Redesigning a minibinder against a DUF1439 protein

The target is a DUF1439 domain-containing protein from Xanthomonadaceae.

Target sequence: MRTRRRFLVAALAGTATLALAGCETLNTVTGLLGNQINFTQPQLQRYLNQSFPREFDKLGGLVSATLTNPRLSIPSGDDRLRLDFDIGVSALGARDVSRGHFALASRLRYDPATRGLHLDNPEILSVDVPGSGSLMSGGTRQLVNTVLAEYARSEPVYRIDNDILQRLPASKRIGSTQIEDGRVVIHLQ

Starting binder sequence: QNKSKLRILKEALDFLKEEAEKSDDPEEKEIFKEGMKVVRQAMKTVINPKGRGKLVKDVKKLLKKLKKSKDNRFKLLIYFFILLIIFVFDN

Predicted complex (target, then binder):
Amino acid sequence: MRTRRRFLVAALAGTATLALAGCETLNTVTGLLGNQINFTQPQLQRYLNQSFPREFDKLGGLVSATLTNPRLSIPSGDDRLRLDFDIGVSALGARDVSRGHFALASRLRYDPATRGLHLDNPEILSVDVPGSGSLMSGGTRQLVNTVLAEYARSEPVYRIDNDILQRLPASKRIGSTQIEDGRVVIHLQ
Amino acid sequence: QNKSKLRILKEALDFLKEEAEKSDDPEEKEIFKEGMKVVRQAMKTVINPKGRGKLVKDVKKLLKKLKKSKDNRFKLLIYFFILLIIFVFDN
Repeated sequence: MRTRRRFLVAALAGTATLALAGCETLNTVTGLLGNQINFTQPQLQRYLNQSFPREFDKLGGLVSATLTNPRLSIPSGDDRLRLDFDIGVSALGARDVSRGHFALASRLRYDPATRGLHLDNPEILSVDVPGSGSLMSGGTRQLVNTVLAEYARSEPVYRIDNDILQRLPASKRIGSTQIEDGRVVIHLQ
Repeated sequence: QNKSKLRILKEALDFLKEEAEKSDDPEEKEIFKEGMKVVRQAMKTVINPKGRGKLVKDVKKLLKKLKKSKDNRFKLLIYFFILLIIFVFDN
């Protein structure tokens, strides 16, 4: 009897601790009351950290890419975010036959079909390959931007939590997405 | 969609053709031309998936030639080029 009561109290205390640690969730809820959903840079960085490393295997693993070390920034006075990450290439069973450092800038848009944020008009800023210098000559830039645009069209970079979507009033919809004051701001309409 | 995939591959083909024409190194020219074979086979495979087996074979051949190259800058460029080409395939 007393052992079960002590376990129930410990479970409730653990739940209360998780609720206090969820201050970021409360900030999102406050944004809903103000007709906005706001994400700060630390919130987005935490999401990215949980989503990486990301691995893409192609042609039965003949070639693969591993994305690591995501860093998101929102430069002051800018309407675009910056995303830096590393790409490692593995081929013919050998790991890390090539590595690069990538930086891109992009606006964001919401797509109701994916329920997620997609890059909008992404642009590669740099591709740095150790021992090779920059690969960002004209033809390389164009090809990379074409690939980024295709990825941005079909794949979200952040999927909005169903809990957030379910809290929306039935009459409200996700409208524009903007970068303002160092935050990603989703306006409700 | 297949249309956007073919557009990416056409841009890649044009890039390789230009680089092969600009190079004065026979080894580089050969590797760029093998890259063009990979891109052409990738374009065929977008249209008809039965071409995947030949695509894998062509990519293996290119990778083996690239592994033998002693020019590390050129190797890294081609590895990243292969990454971009393979990106257009779903699996």

All structures and binding effects described here are computed predictions, not measurements.

Round 1 tries F87Y+N91R. Binder Phe87, in helix 4, rests against target Tyr151, while binder Asn91, in a loop, only grazes target Lys58 and Leu59. We can call the pair neutral for predicted binding, so the starting design remains the incumbent, the best so far. Tyr87 keeps the contact with target Tyr151, and Arg91 merely brushes target Glu150 and Ser154. Keeping the ring and exchanging one marginal contact for another probably changes little.

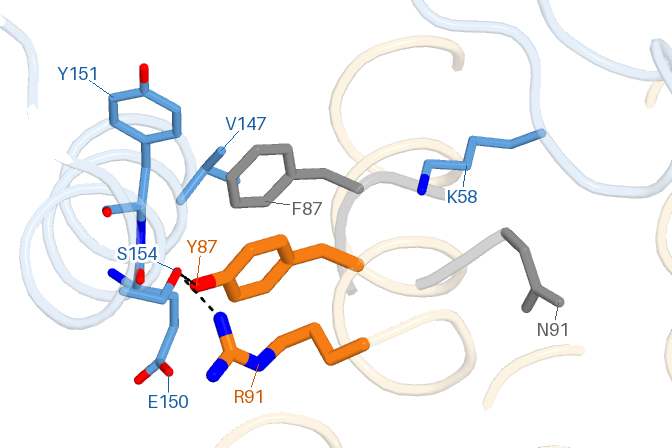
F87Y+N91R near target Lys58, Glu150, Tyr151 and Ser154, with old side chains gray, new ones orange and target residues blue. Each close-up shows one of several predicted models, with close polar atoms joined by dashes; the description keeps to bonds found in a majority of the models.

Round 2 tries I8R+L63N. Binder Ile8, in helix 1, touches target Glu150, and binder Leu63, in helix 3, nestles among target Leu62, Val63, Ala91 and Leu92. This variant is expected to bind far less tightly than the incumbent and is dropped. No reliable bound arrangement emerges, so contacts cannot explain the loss. A polar asparagine may suit that greasy patch poorly, but neither mutation is tested alone.

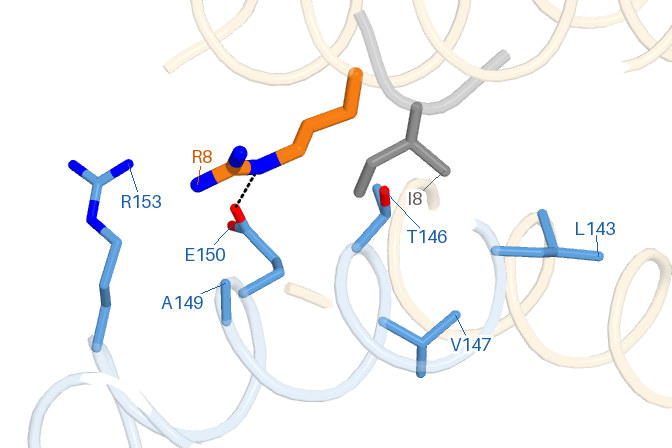
I8R beside target Thr146, Glu150 and Arg153.

Round 3 tries R7I+I8Y in helix 1. Binder Arg7 has no consistent partner, and Ile8 lies against target Glu150. In this binder, the pair leaves predicted binding about the same, and the incumbent stays. Ile7 also lacks a partner, while Tyr8 meets target Thr146 and Glu150. The binder shifts, gaining contacts through Tyr79 and losing some through Leu63, Arg73 and Leu77, changes that may cancel.

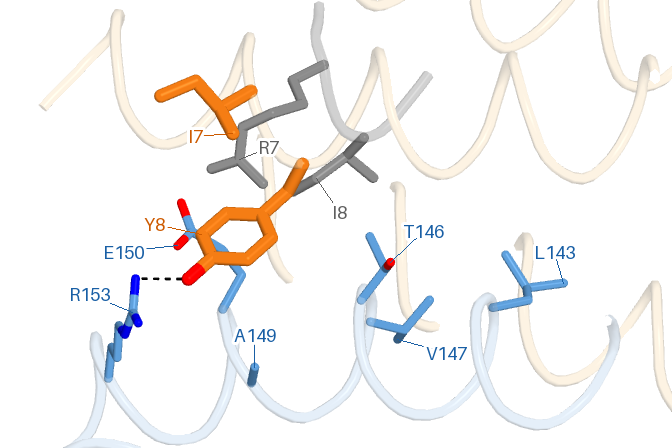
R7I+I8Y with target Thr146, Glu150 and Arg153.

Round 4 tries L76F in helix 4, where binder Leu76 touches target Val129. With L76F in place, the binder is predicted to bind better, and it becomes the incumbent. Phe76 retains target Val129 and also reaches Val89, Ser98, Arg99, Gly100, Phe102 and Leu135. The broad ring appears to fill space over the target's strands that leucine leaves open.

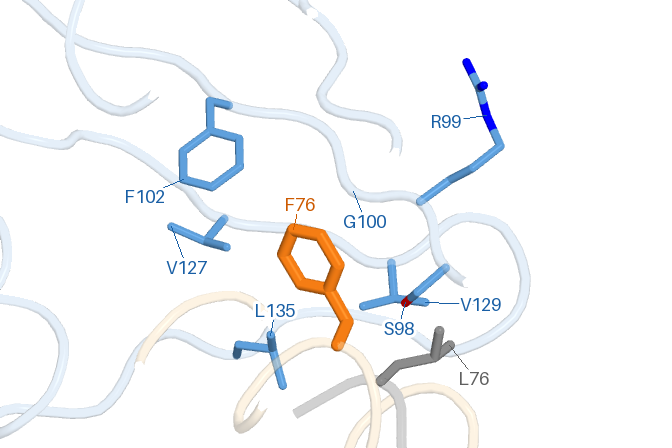
L76F among target Ser98, Gly100, Phe102, Val129 and Leu135.

Round 5 tries L77Y at the neighboring binder position, where leucine leans on Leu135 in a target loop. With L77Y present, the binder's modelled hold stays about level, and the mutation is not kept. Tyr77 still touches target Leu135 and adds packing and a hydrogen bond with Thr140. The bond may only repay the cost of taking the hydroxyl away from water.

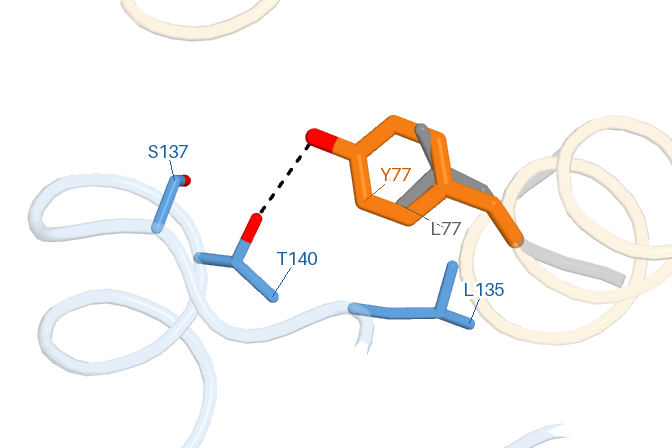
L77Y near target Leu135, Ser137 and Thr140.

Round 6 tries R52Q+R73Y. Binder Arg52, in helix 3, skims target Leu59. Binder Arg73, in helix 4, lies along target Val129, Ser132 and Leu135 and hydrogen-bonds to the Ser134 backbone. We can call the pair a heavy loss for predicted binding, and it is discarded. Gln52 remains peripheral, while Tyr73 retains only target Leu135. The missing backbone bond and reduced packing are plausible causes, although the two mutations are not separated.

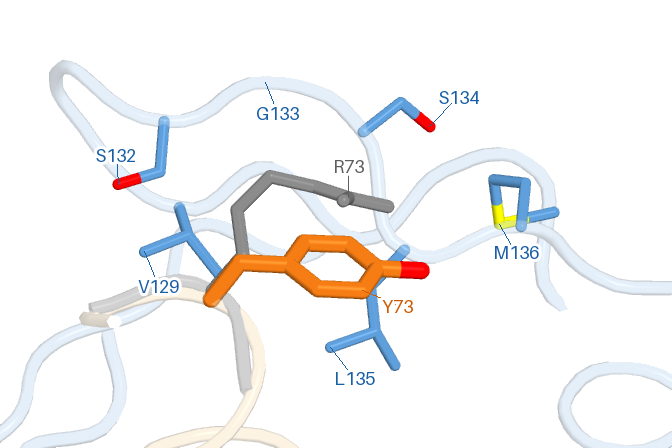
R73Y beside target Val129, Ser132, Ser134 and Leu135.

Round 7 tries R73K+F87Y. Binder Arg73 has the contacts just described, and in this incumbent Phe87 touches target Leu8, Phe56 and Lys58. The variant is expected to bind more tightly and becomes the incumbent, adding both mutations to L76F. Lys73 preserves the bond to the target's Ser134 backbone and the packing with Ser132 and Leu135. Tyr87 meets target Leu8 and Val147, and binder Glu11 gains a hydrogen bond to target Gln142. Lysine may supply the same bond with an easier fit, or tyrosine may sit better, but neither can be credited alone.

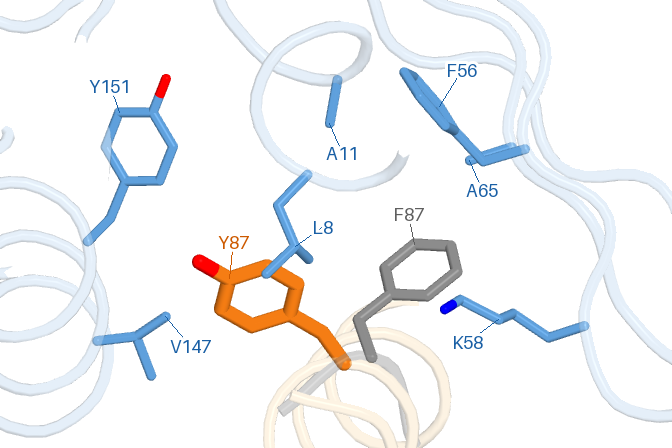
F87Y among target Leu8, Phe56, Lys58, Val147 and Tyr151.

Round 8 tries E11M in helix 1. Binder Glu11 hydrogen-bonds to target Gln142 and Thr146 and rests on the latter. In this binder, E11M does not appreciably alter computed binding, so glutamate stays. Met11 lies across target Gln142, Leu143 and Thr146, and binder Arg7 gains a salt bridge to target Glu150. These gains seem to balance the lost hydrogen bonds.

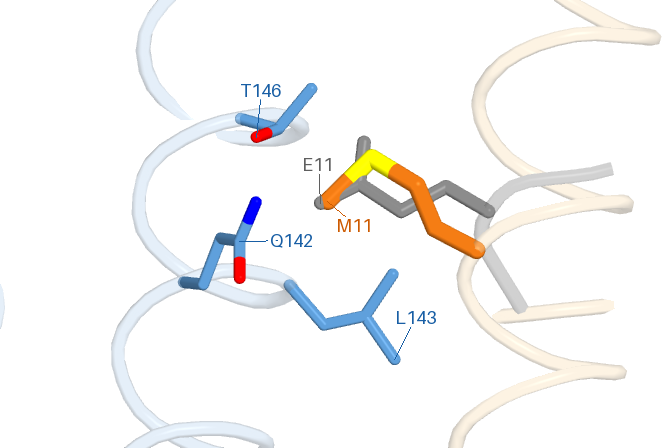
E11M beside target Gln142, Leu143 and Thr146.

Round 9 tries F76M, replacing the binder ring that spans target Val89, Ser98 through Gly100, Phe102, Val129 and Leu135. With F76M in place, the binder is predicted to bind worse, and Phe76 is retained. Methionine reaches much of the same patch but misses target Gly100 and Phe102. Leucine also misses them, which suggests that this site rewards a flat aromatic surface beyond simple hydrophobicity.

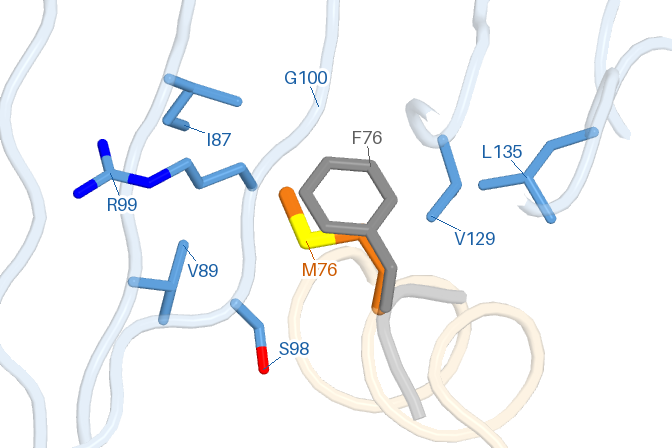
F76M among target Val89, Ser98, Gly100, Val129 and Leu135.

Round 10 tries S4R in helix 1, where binder Ser4 hydrogen-bonds to target Glu150. Provided S4R is present, the binder's hold is expected to tighten, and this variant becomes the incumbent. Arg4 forms a salt bridge with target Glu150 and lies against both Glu150 and Arg153. The charge pairing and added packing probably outweigh repulsion from that nearby target arginine.

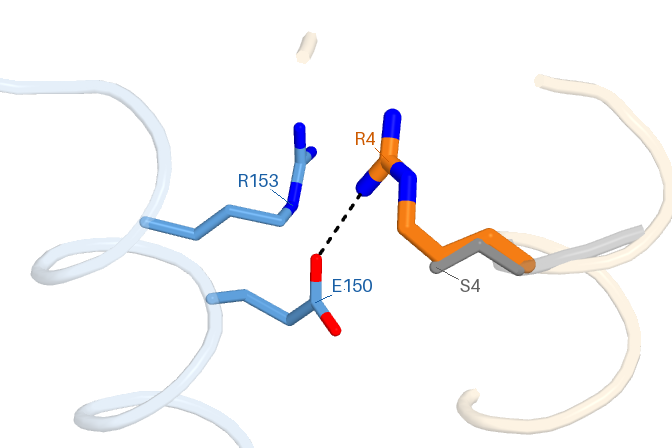
S4R beside target Glu150 and Arg153.

Round 11 tries E11M on the new incumbent, in which binder Glu11 touches and hydrogen-bonds to target Thr146. We can call E11M neutral for predicted binding here too, and it is not adopted. Met11 rests on target Gln142 and Thr146, so packing again appears to substitute for polar bonding without improving on it.

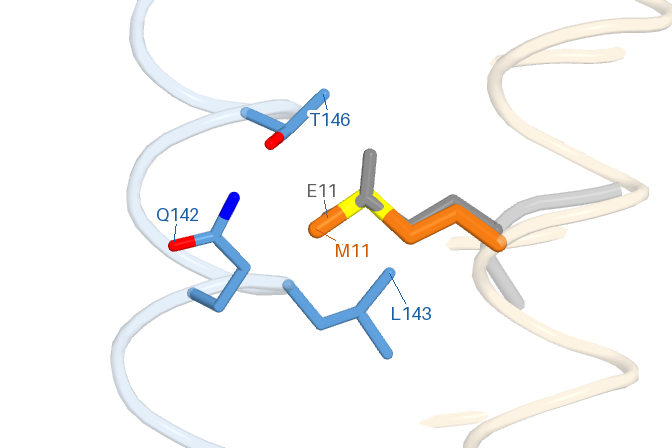
E11M with target Gln142, Leu143 and Thr146.

Round 12 tries R4Y, replacing the binder arginine that pairs with target Glu150 and lies against Arg153. This variant is expected to bind less tightly than the incumbent, so Arg4 stays. Tyr4 touches both target residues but cannot form the salt bridge. Since serine and tyrosine both trail arginine, positive charge probably matters more here than bulk or a hydroxyl.

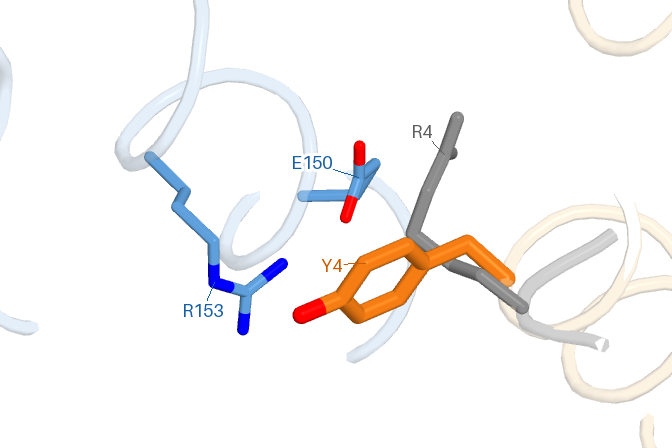
R4Y beside target Glu150 and Arg153.

Round 13 tries L83E in helix 4. Binder Leu83 sits on the target's strands at Val63, Ser64, Ala65 and Val89. In this binder, L83E sharply reduces predicted binding and is rejected. Glu83 keeps target Ser64 and Ala65 but loses both valines. The likely penalty combines poorer packing with the cost of placing a carboxylate on a largely nonpolar surface.

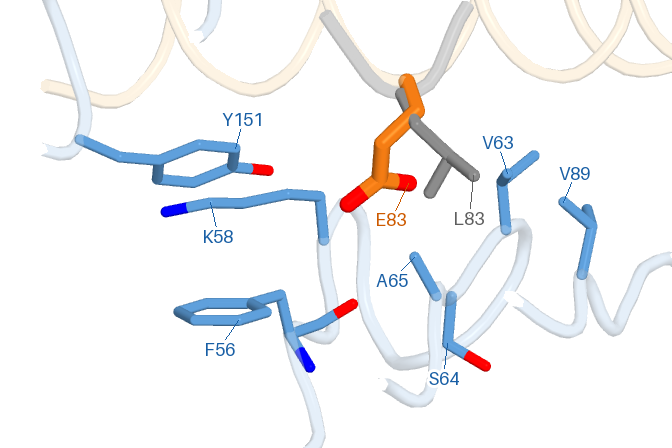
L83E among target Val63, Ser64, Ala65 and Val89.

Round 14 tries V59A in helix 3, where binder Val59 presses against target Leu59 and Leu62. With V59A in place, the binder is predicted to bind far worse, and the incumbent stands. Ala59 scarcely reaches target Leu62, and binder Phe76, Tyr79 and Leu83 also lose some packing. Alanine seems too short to engage the leucines, a contact that may help seat the rest of the interface.

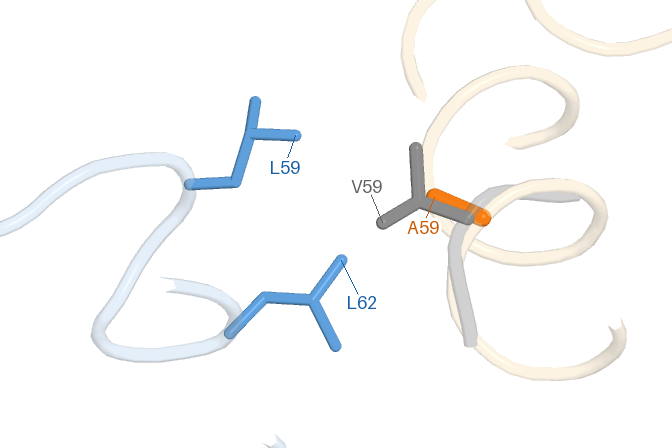
V59A beside target Leu59 and Leu62.

Round 15 tries E11M+K73G. Binder Glu11 hydrogen-bonds to target Thr146, while binder Lys73 runs along target Val129, Ser132, Gly133 and Leu135 and bonds to the Ser134 backbone. With both mutations present, the binder's modelled hold loosens greatly, and neither is kept. Met11 still touches target Thr146, but Gly73 offers only a backbone hydrogen bond to target Ser132. Because E11M alone is neutral on this incumbent, K73G is the probable cause. Glycine removes the side-chain contacts and may also destabilize helix 4.

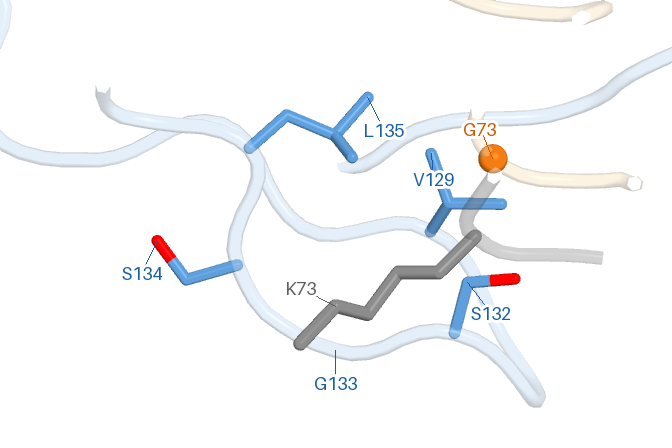
K73G near target Val129, Ser132, Gly133, Ser134 and Leu135.

The best design overall is the incumbent from round 10, carrying S4R+R73K+L76F+F87Y. It is predicted to bind far better than the starting design, and its interface is modelled with confidence.

Final binder sequence: QNKRKLRILKEALDFLKEEAEKSDDPEEKEIFKEGMKVVRQAMKTVINPKGRGKLVKDVKKLLKKLKKSKDNKFKFLIYFFILLIIYVFDN

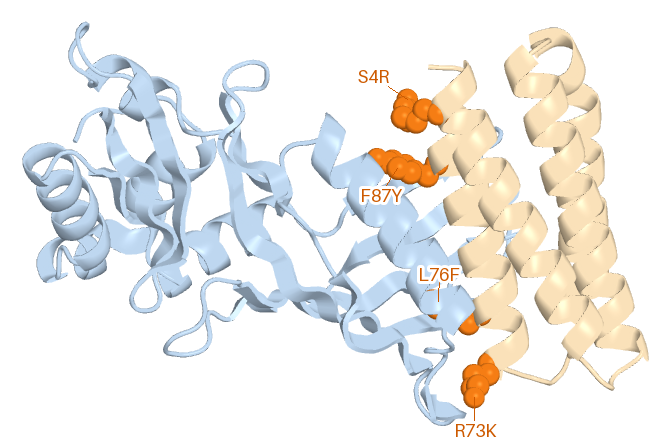
The final complex, with the target pale blue, the binder pale orange and the side chains of S4R+R73K+L76F+F87Y as orange spheres.

For this target, the predictions favor a hydrophobic face built around binder helix 4. Phenylalanine at position 76 covers the target's strands near Gly100 and Phe102, and leucine at 83 engages target Val63 and Val89. Binder Tyr79, Phe80, Phe81 and Leu84 extend this face, although no round varies them. Helix 3 supports it with valine at 59 against the target's leucines and, less certainly, leucine at 63.

Around that face, the predictions favor long, positively charged side chains: arginine at binder position 4 to pair with target Glu150, and lysine or arginine at 73 to reach the backbone of target Ser134. The advantage of binder Lys73 is seen only together with Tyr87. Positions 11 and 77 tolerate the replacements tried but gain nothing. The predictions argue against burying an acid at 83, shrinking 59, removing the ring at 76, or giving up the charged side chains at 4 and 73.